A nanobody against a SnoaL-like protein from Sphingomonadaceae

A helix-borne tryptophan was the landmark of this site on a SnoaL-like domain-containing protein from Sphingomonadaceae, with a charged loop on one side and a largely apolar stretch of β-sheet nearby. The binder was a 115-residue nanobody, numbered sequentially rather than by an antibody scheme.

Target sequence: MDLEKRALAADLLHEFCWRADSGAGTGIAELFTDDATVATPHFRLAGREQIDAWFSERAKPGERTVRHLLSNLRFDEREDGTMEVTAYSMVTILLPTGEAARVAVGTSTDELVFEGGRALFARRQLDIAFEGRLPVDGGAA

Starting nanobody: EVQLVESGGGLVQTGDSLRLSCAASGSNVNGGVFAWFRQAPGKQRELVARVAGSGSTSYADFAKVRFTISRDTAKQTVYLQMSSLRPEDTAVYYCAVDHYFDAYWGQGTQVTVSS

Here is the predicted structure of the unmutated complex.
């Protein structure tokens, strides 16, 4: 396995989460190729414009606390130099007035390309496995 | 939980206009990203238009000129005004609000445009 490609791939997945958590999705579409796709079991987005429309401006700063935690990354480099990455995610969302965080555990399966010394998403498949709540001490007060 | 109910679909002719409505109810729907998606036979749902909690709007290329999304927060209702309809706009139109990277969905309303 190419360790440099693996590092770039992990950085890409983490950067998506960082932009979703810290920047309300601003700039997420820049992490994708021009003709990239995102799909769930229910819908598909085609191209950067649709990806930006769906993922950006979800909340104003301070309106909620969101954290994407990624784990169990699996890297599979293909013969054509692309890479498939599978990860588990745990996303927590706490509203300022909420007594418990909302929690979703999901899986991503991504196809990455490598261009100009960086990794880009060519395709993301996203699925929620289950969801629930996480009580928080003092979080709502 | 969130409940979304679409209305306003129907059979129309090429060149006609329609206004779709989506009544939203449930906890705290006013801050979400609302969207209209459509699904033609044999295809996956595709984004038509979205309105963010900020009021910012975005449109798919095919919708930019002919469709307008709007939101009435007081009525908890999202609209899609469609004009200059074409047969290729024939689809089930779904209202959606974001739920993590996926969505809560309405049951859909059929729009059929005849020549």
């Amino acid at each position: 396995m190419d360790l440099e490609k693996r590092a770039l791939a992990a950085d890409l997945l983490h950067e998506f989460c960082w932009r979703a958590d810290s920047g309300a999705g601003t700039g997420i579409a820049e992490l994708f190729t021009d003709d990239a796709t995102v799909a769930t079991p229910h819908f598909r987005l085609a191209g950067r414009e649709q990806i930006d429309a769906w993922f950006s401006e979800r909340a104003k700063p301070g309106e909620r606390t969101v954290r994407h935690l990624l784990s169990n990354l699996r890297f599979d480099e293909r013969e054509d130099g692309t890479m498939e990455v599978t990860a588990y995610s745990m996303v927590t969302i706490l509203l300022p007035t909420g007594e418990a965080a909302r929690v979703a555990v999901g899986t991503s399966t991504d196809e990455l390309v490598f261009e100009g010394g960086r990794a880009l998403f060519a395709r993301r498949q996203l699925d929620i496995a289950f969801e629930g709540r996480l009580p928080v001490d003092g979080g709502a007060a | 939980e969130v409940q979304l109910v679409e209305s306003g679909g129907g059979l129309v002719q090429t060149g006609d206009s329609l206004r779709l409505s989506c009544a939203a109810s449930g906890s705290n729907v006013n801050g979400g990203v609302f969207a209209w998606f459509r699904q033609a036979p044999g295809k996956q749902r595709e984004l038509v238009a979205r309105v963010a909690g900020s009021g910012s709007t975005s449109y798919a290329d095919f919708a930019k000129v002919r469709f307008t999304i709007s939101r009435d927060t007081a009525k908890q209702t999202v609209y899609l005004q469609m004009s200059s309809l074409r047969p290729e706009d024939t689809a089930v139109y779904y209202c959606a609000v974001d739920h993590y990277f996926d969505a809560y969905w309405g049951q859909g309303t059929q729009v059929t445009v005849s020549s």

All the structures and binding outcomes described here were computed, and none was measured.

In the starting model, the target's Trp54 was surrounded by the binder's Val33, Ala35, Phe37, Asp98 and Ala103. The binder's framework covered the target's His42 and Phe43, CDR2 met its helix and the loop that follows, and CDR3 reached onto its sheet. Each mutant was built on and compared with the reference, meaning the best design up to that point. Substitutions always refer to the binder.

1. V33D/Y100F was predicted to weaken binding. In CDR1, Val33 had rested against the target's Trp54 and Arg58, whereas Asp33 formed salt bridges with Arg58 and Arg64. In CDR3, Phe100 kept Tyr100's place against the target's Val91, Ile93 and Ile128, but lost the hydrogen bonds to Arg58 and the Val103 backbone. The new charge pairs apparently did not repay the lost packing and hydrogen bonding, though either substitution could have been responsible.

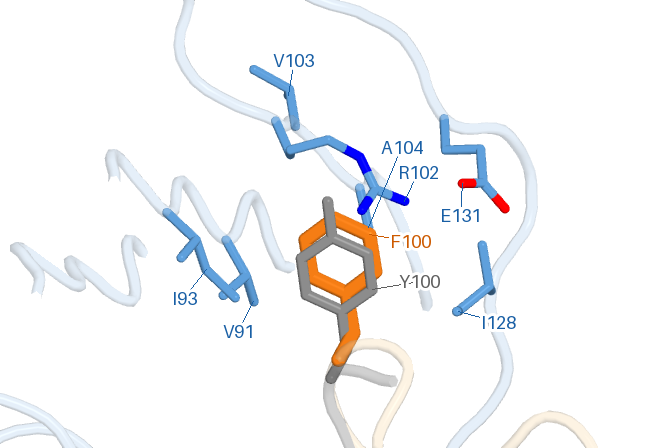
Y100F, with the old side chain in gray, the new one in orange and target residues, including Val91, Ile93 and Val103, in blue. Only one of the repeated predictions is pictured each time, with dashes for its possible hydrogen bonds; a bond that most other predictions lack is treated as absent in the text.

2. R50E/F101L made predicted binding much weaker, and the complex could not be modelled reliably. Arg50 in CDR2 had hydrogen-bonded to the target backbone at Ala53 and Ser56, while Phe101 in CDR3 lay against the target's Phe55, Leu126 and Ile128. Glutamate cannot donate hydrogen bonds to backbone carbonyls as arginine does, which offers one explanation, but the leucine was not tested alone.

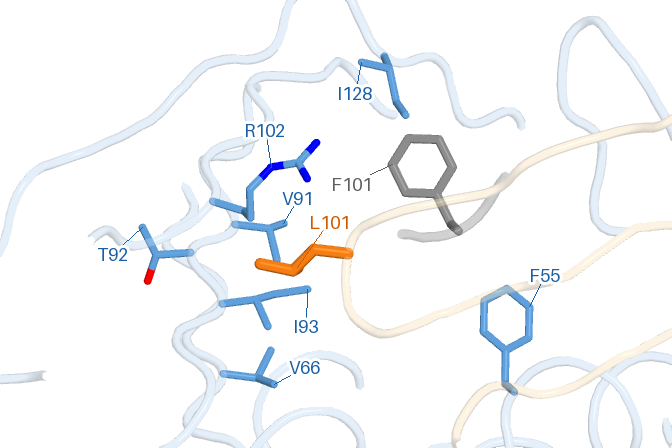
F101L laid onto the earlier design's pose, near the target's Phe55, Val91 and Ile128.

3. Y100F/A103K/Y104R underperformed badly in silico, with no dependable binding mode. Within CDR3, Ala103 had sat against the target's Trp54, and Tyr104 had only grazed its Arg102. Besides removing the Tyr100 hydroxyl, the mutant brought two long cations toward an arginine-rich surface, so crowding and repulsion were both plausible.

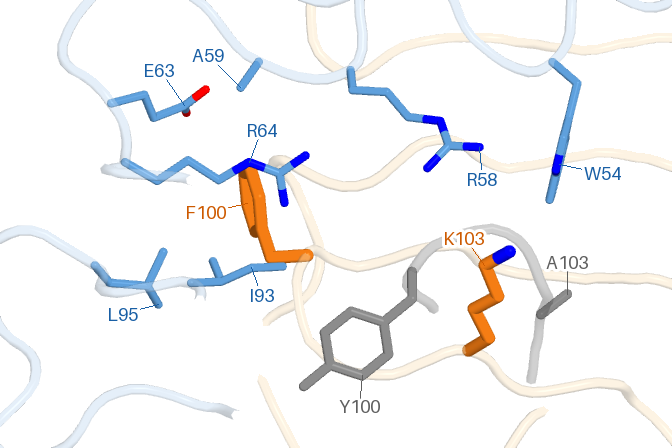
Y100F and A103K laid onto the earlier design's pose, with the target's Trp54, Arg58 and Arg64.

4. H99N/Y100G was predicted to strengthen binding and became the reference. Asn99 kept the hydrogen bond that His99 had made to the target's Glu131, while Gly100 gave up nearly all of the tyrosine's contact with the sheet. The nanobody shifted, bringing its Arg45 against the target's His42 and its Leu47 against Ala53 and Trp54. The binder's Phe101 now lay on the target's Val91 and Ala104, which Tyr100 had covered. Removing the ring may have let CDR3 settle better, although the asparagine could also have contributed.

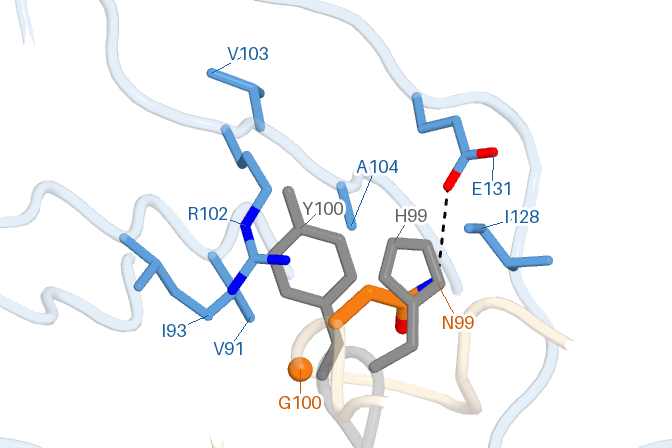
Y100G and H99N beside the target's Val91, Ile93, Ile128 and Glu131.

5. V33Y/G100Y/D102K was predicted to be severely damaging and left the docking uncertain. It enlarged Val33 beside the target's Arg58, restored the ring at position 100, and reversed the charge of Asp102 in CDR3. That aspartate had hydrogen-bonded to the target's Thr40 and His42, and a lysine would be a poor stand-in for a short acceptor. The three effects could not be separated.

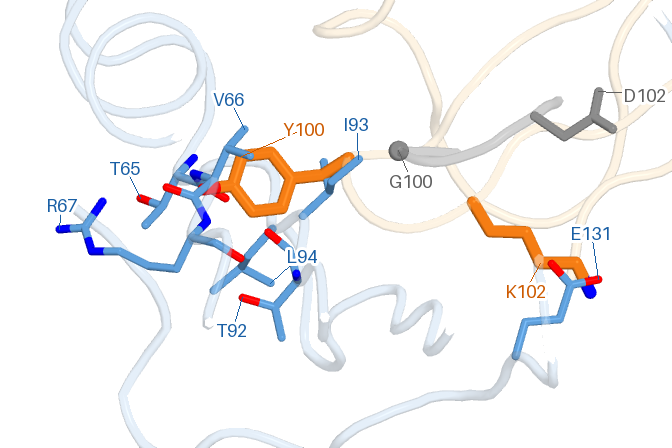
D102K and G100Y laid onto the earlier design's pose, with the target's Val66, Arg67, Ile93 and Glu131.

6. With V33Y/R50W/G53E, the modelled interaction got far weaker. Tyr33 moved from the target's Arg58 to Glu57. Trp50 lay against the target's Trp54 and Glu57 but made none of Arg50's hydrogen bonds to the backbone, and Glu53 lost the main-chain hydrogen bond between Gly53 and the target's Arg58. The binder also shifted, its Ala35 leaving Trp54. Aromatic bulk seemed a poor exchange for these polar links.

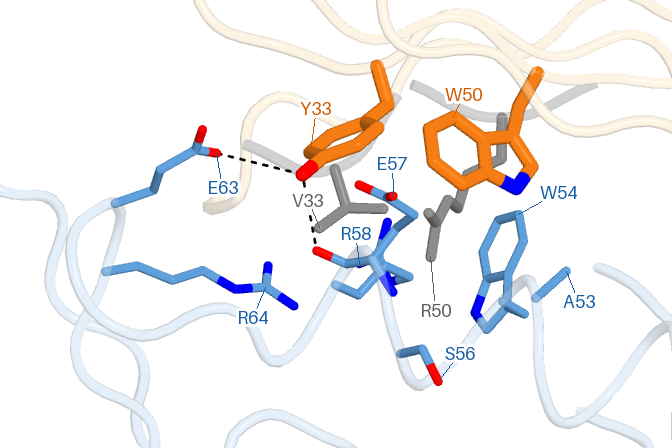
R50W and V33Y near the target's Trp54, Glu57 and Arg58.

7. S27G/N30Q/S54R was predicted to weaken binding sharply. In CDR1, Gly27 lost the serine's hydrogen bond to the target's Arg133, and Gln30 lost the asparagine's faint contact with Leu95. In CDR2, Ser54 had fitted against the target's Ala59 and Lys60 and hydrogen-bonded to Glu57 and Glu63. Arg54 retained only the contact with Lys60, a like charge. The binder's Leu47 also came away from Ala53 and Trp54.

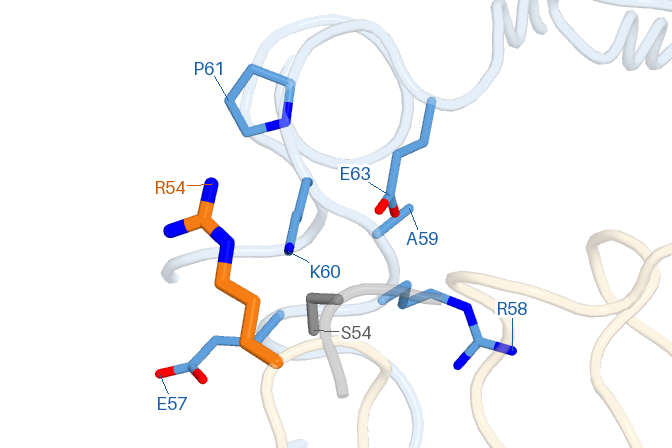
S54R at the target loop containing Glu57, Ala59, Lys60 and Glu63.

8. Predicted binding was weaker for V33P/S54A. Pro33 still met the target's Arg58, as the valine had, but Ala54 lost the serine's hydrogen bonds and touched only Lys60. Since alanine adds no bulk, the missing hydroxyl was a reasonable suspect, as was the constraint that proline puts on CDR1.

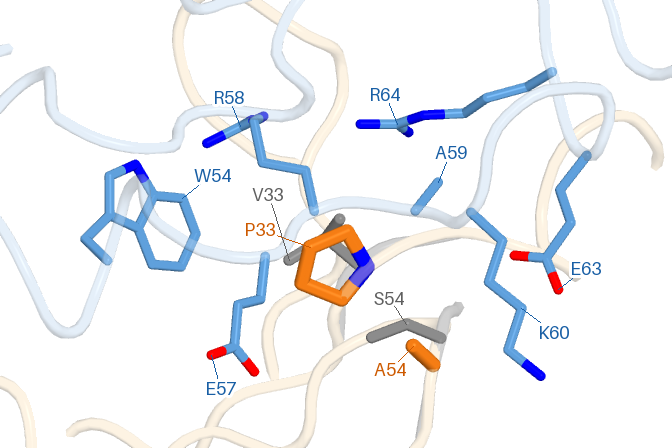
S54A and V33P with the target's Glu57, Arg58, Lys60 and Glu63.

9. S27Y/D98E/Y104K was predicted to be tolerated, with no clear change, so the reference stayed. Tyr27 traded the hydrogen bond to the target's Arg133 for contact with Leu95 and Arg102. In CDR3, Glu98 preserved Asp98's packing against the target's Trp54 and its salt bridge with Arg58, and also reached Arg64. Lys104 gave up the tyrosine's contacts with the target's Arg102 and Glu131. Gains and losses may have cancelled.

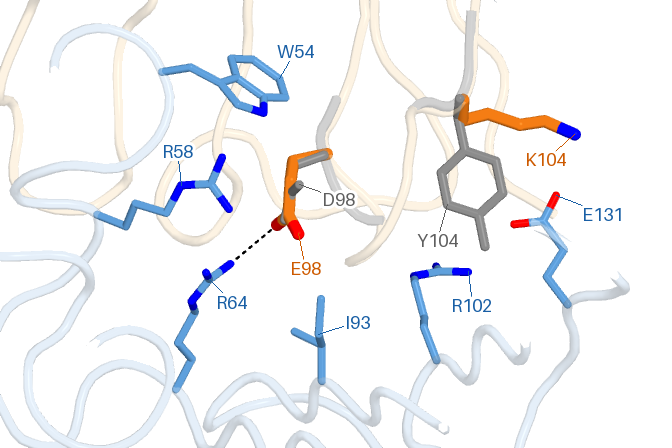
D98E and Y104K with the target's Trp54, Arg58, Arg64 and Glu131.

10. S27T/D98G/N99L underperformed the reference in silico. Thr27 did not keep the bond to the target's Arg133. Gly98 lost both the Trp54 contact and the Arg58 salt bridge, leaving a backbone hydrogen bond to Arg64, and Leu99 exchanged the bond to the target's Glu131 for contact with Ile93. The pose shifted as well. Set beside the tolerated glutamate, this suggested that an acid at position 98 was useful.

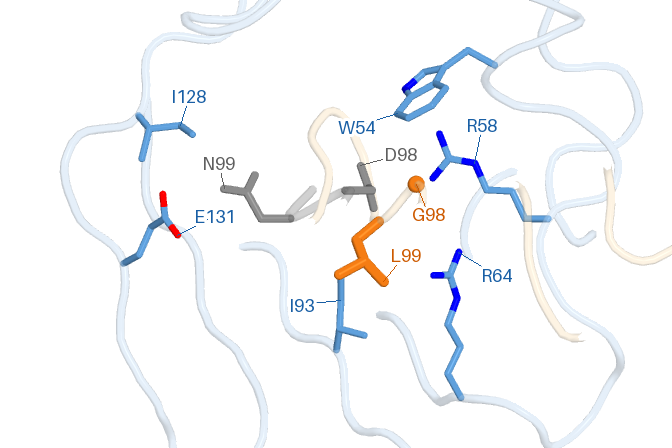
D98G and N99L with the target's Trp54, Arg58, Ile93 and Glu131.

11. The modelled interaction got weaker with N28T/V33A/A52S. Asn28 in CDR1 had lain against the target's Leu95 and Arg102 and hydrogen-bonded to its Ala100 backbone, whereas Thr28 made no lasting contact. Ala33 hardly reached the target's Arg58, and position 52 in CDR2 moved from Arg58 to Glu57. In the shifted pose, the binder's Ala35 and Leu47 both left Trp54, consistent with a looser hold on the helix.

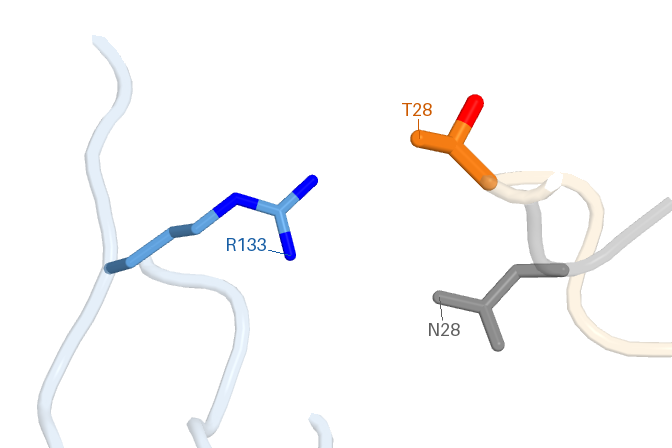
N28T, with the old binder laid onto the new pose and the target's Arg133 drawn.

12. G31Q/S54L was predicted to be highly damaging, and no trustworthy complex emerged. Gly31 in CDR1 had only brushed the target's Arg64 and Leu95, but a glycine can matter for loop shape without making much contact. Leu54 put a branched, apolar group where serine had hydrogen-bonded to the target's loop. Either substitution might have upset the fit.

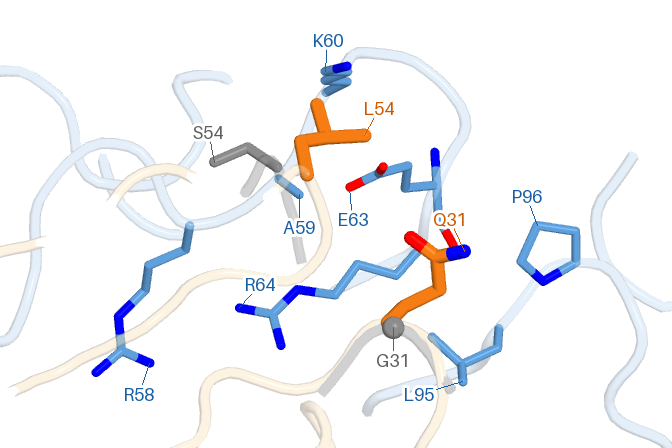
S54L and G31Q laid onto the earlier design's pose, near the target's Lys60, Glu63, Arg64 and Leu95.

13. G31Y/G53A/S58N made predicted binding far weaker, leaving the binder's position unresolved. In CDR2, Gly53 had made a main-chain hydrogen bond with the target's Arg58, and Ser58 had bonded to the target's Ala53 backbone. Replacing glycines in both CDR1 and CDR2 may have ruled out the necessary loop conformations, but there were no new contacts with which to test that idea.

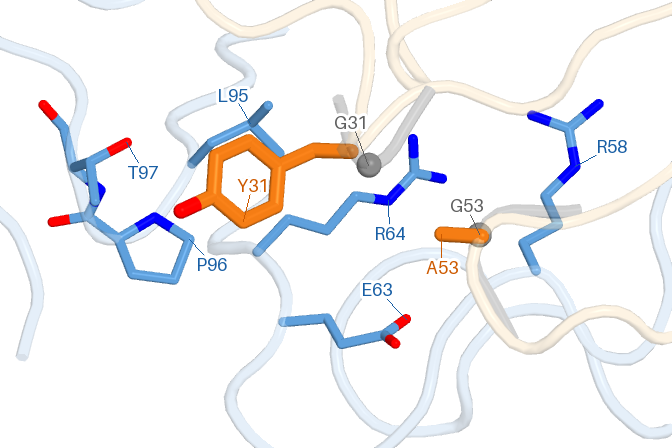
G31Y and G53A laid onto the earlier design's pose, with the target's Arg58, Arg64 and Leu95.

14. N28Y/G31N/S56Y fell well below the reference in silico and could not be placed with confidence. Tyrosines replaced two small polar residues, Asn28 beside the target's Leu95 and CDR2's Ser56, which had hydrogen-bonded to the target's Glu57. The rings may have been too large, though the loss of Gly31 was shared with the previous two mutants.

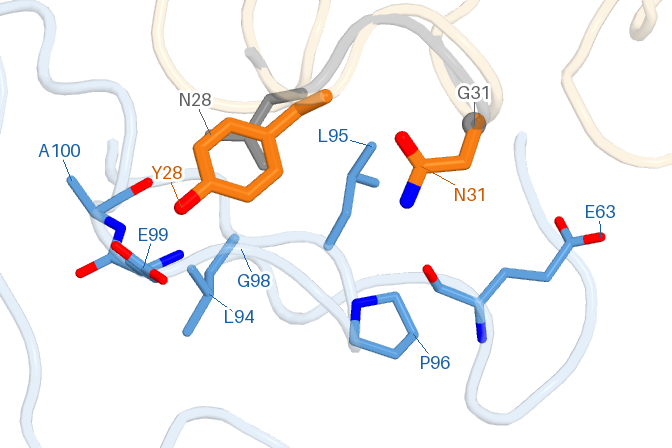
N28Y and G31N laid onto the earlier design's pose, by the target's Leu94, Leu95, Pro96 and Ala100.

15. G31P/F101R was predicted to weaken binding greatly, again without a credible model of the complex. Phe101 had covered the target's Ser89, Val91, Ala104, Gly106 and Ile128, a mostly apolar patch where a buried arginine would probably be costly. Proline, meanwhile, replaced the most flexible residue with the most constrained. Every mutant lacking Gly31 had fared badly, but always with other substitutions present.

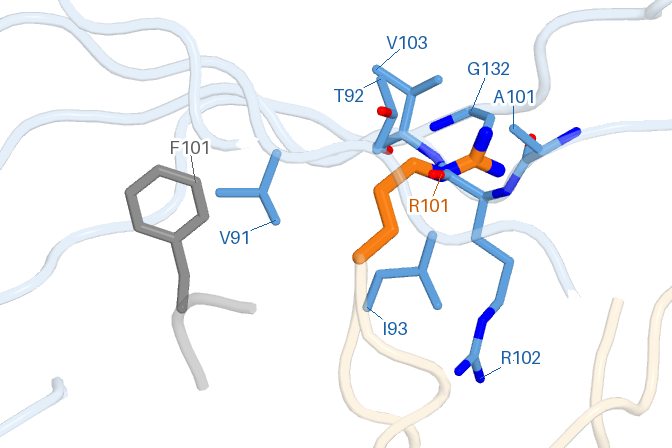
F101R laid onto the earlier design's pose, near the target's Val91, Ile93 and Arg102.

16. For N28T/V33A/N99H, predicted binding was much weaker. Thr28 kept only a trace of the asparagine's contact with the target's Leu95, and Ala33 met Arg58 through a main-chain hydrogen bond instead of packing. His99 skimmed the target's Ile93 and Arg102 without bonding to Glu131. Mutant 11 shared the first two substitutions and lost less, hinting that asparagine suited position 99 better than histidine once Gly100 was present.

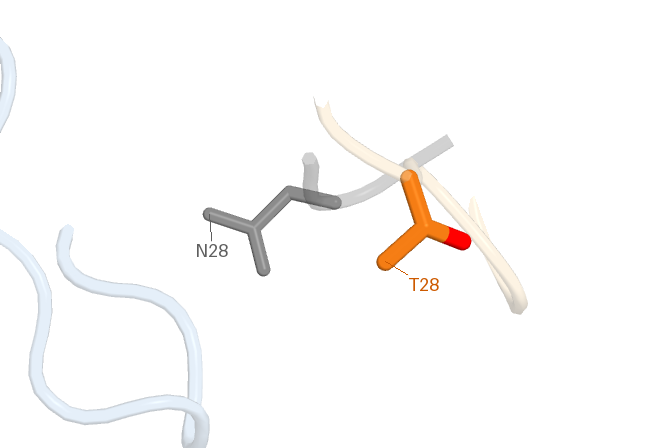
N28T, with the old binder laid onto the new pose and no target residue close enough to be drawn.

17. G32L/S58R/F101V outperformed the reference in silico and replaced it. In CDR1, Gly32 had made no consistent contact, whereas Leu32 lay against the target's Leu95 and Arg102. The binder's new Arg58 reached further than the serine, forming salt bridges with the target's Asp52 and Glu57 and a hydrogen bond to its Ser56. Val101 covered less of the sheet than phenylalanine but stayed on apolar residues, the target's Ala104, Leu126 and Ile128. The added packing and charge pairing were plausible sources of the gain, although no substitution was isolated.

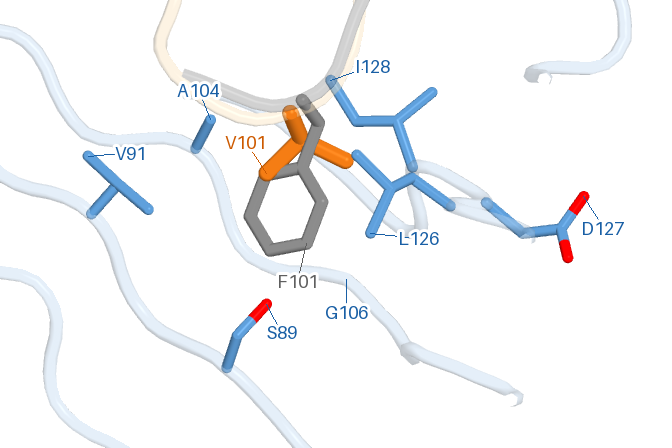
F101V against the target's sheet, including Val91, Ala104, Leu126 and Ile128.

18. A52Y/G100D was predicted to be very damaging. Tyr52 left the alanine's place against the target's Arg58 for Ala59, Lys60 and Glu63, and hydrogen-bonded to the Glu57 backbone. Where Gly100 had made only glancing contacts, Asp100 touched the target's Ile93 and formed a salt bridge with Arg64. The nanobody shifted, however, and its Asn28 and Leu32 came off Leu95. The larger side chains seem to have gained local contacts at the expense of the overall fit.

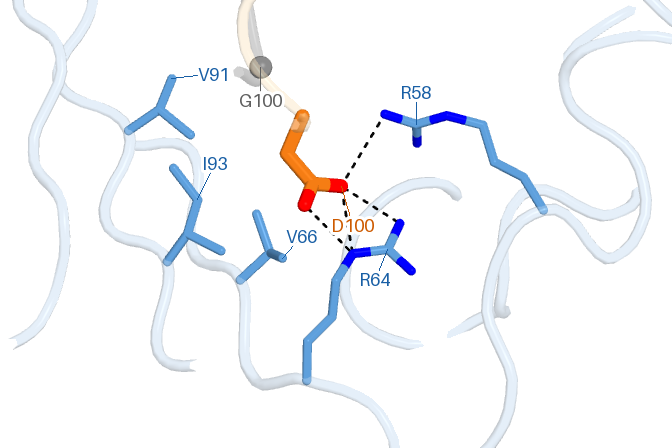
G100D near the target's Arg58, Arg64, Val91 and Ile93.

The best design was mutant 17, which carried G32L/S58R/H99N/Y100G/F101V relative to the start. Its predicted binding was far stronger than that of the starting nanobody, and its interface was modelled with confidence.

Final nanobody: EVQLVESGGGLVQTGDSLRLSCAASGSNVNGLVFAWFRQAPGKQRELVARVAGSGSTRYADFAKVRFTISRDTAKQTVYLQMSSLRPEDTAVYYCAVDNGVDAYWGQGTQVTVSS

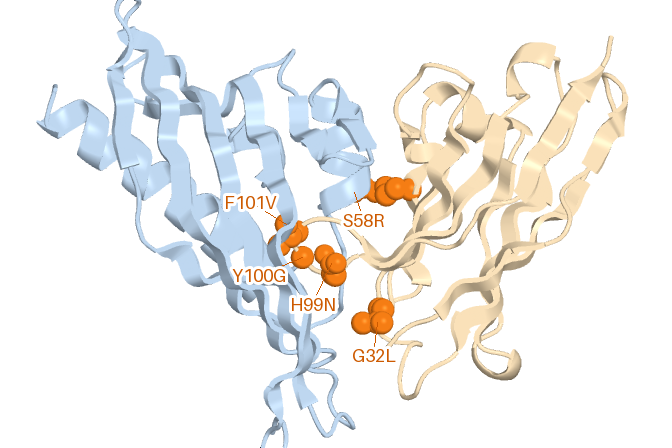
The whole final complex, with the target in pale blue, the binder in pale orange and the side chains that differ from the start as orange spheres.

The predictions favored a binder that enclosed the target's Trp54 with Ala35, Phe37, Leu47, Arg50 and Asp98, while its Arg45 and Trp105 covered the target's His42 and Phe43. They favored arginine at binder position 50 for hydrogen bonds to the target backbone, arginine at 58 for the target's Asp52 and Glu57, and an acid at 98 for the target's Arg58. Aspartate at binder position 102 paired with the target's Thr40 and His42. On the sheet, the preferred CDR3 combination was Asn99, Gly100 and an apolar residue at 101, while the binder's Asn28 and Leu32 held the target's Leu95.

The models argued for keeping the binder's Gly31, Val33, Ala52, Gly53 and Ser54, and against bulk at 52, 54 or 100, a charge at 101, or charge reversal at 50 or 102. Because substitutions always came in groups, these preferences remained inferences. New salt bridges alone did not ensure stronger predicted binding, and the favored designs kept their hold on the helix, the loops and the sheet together.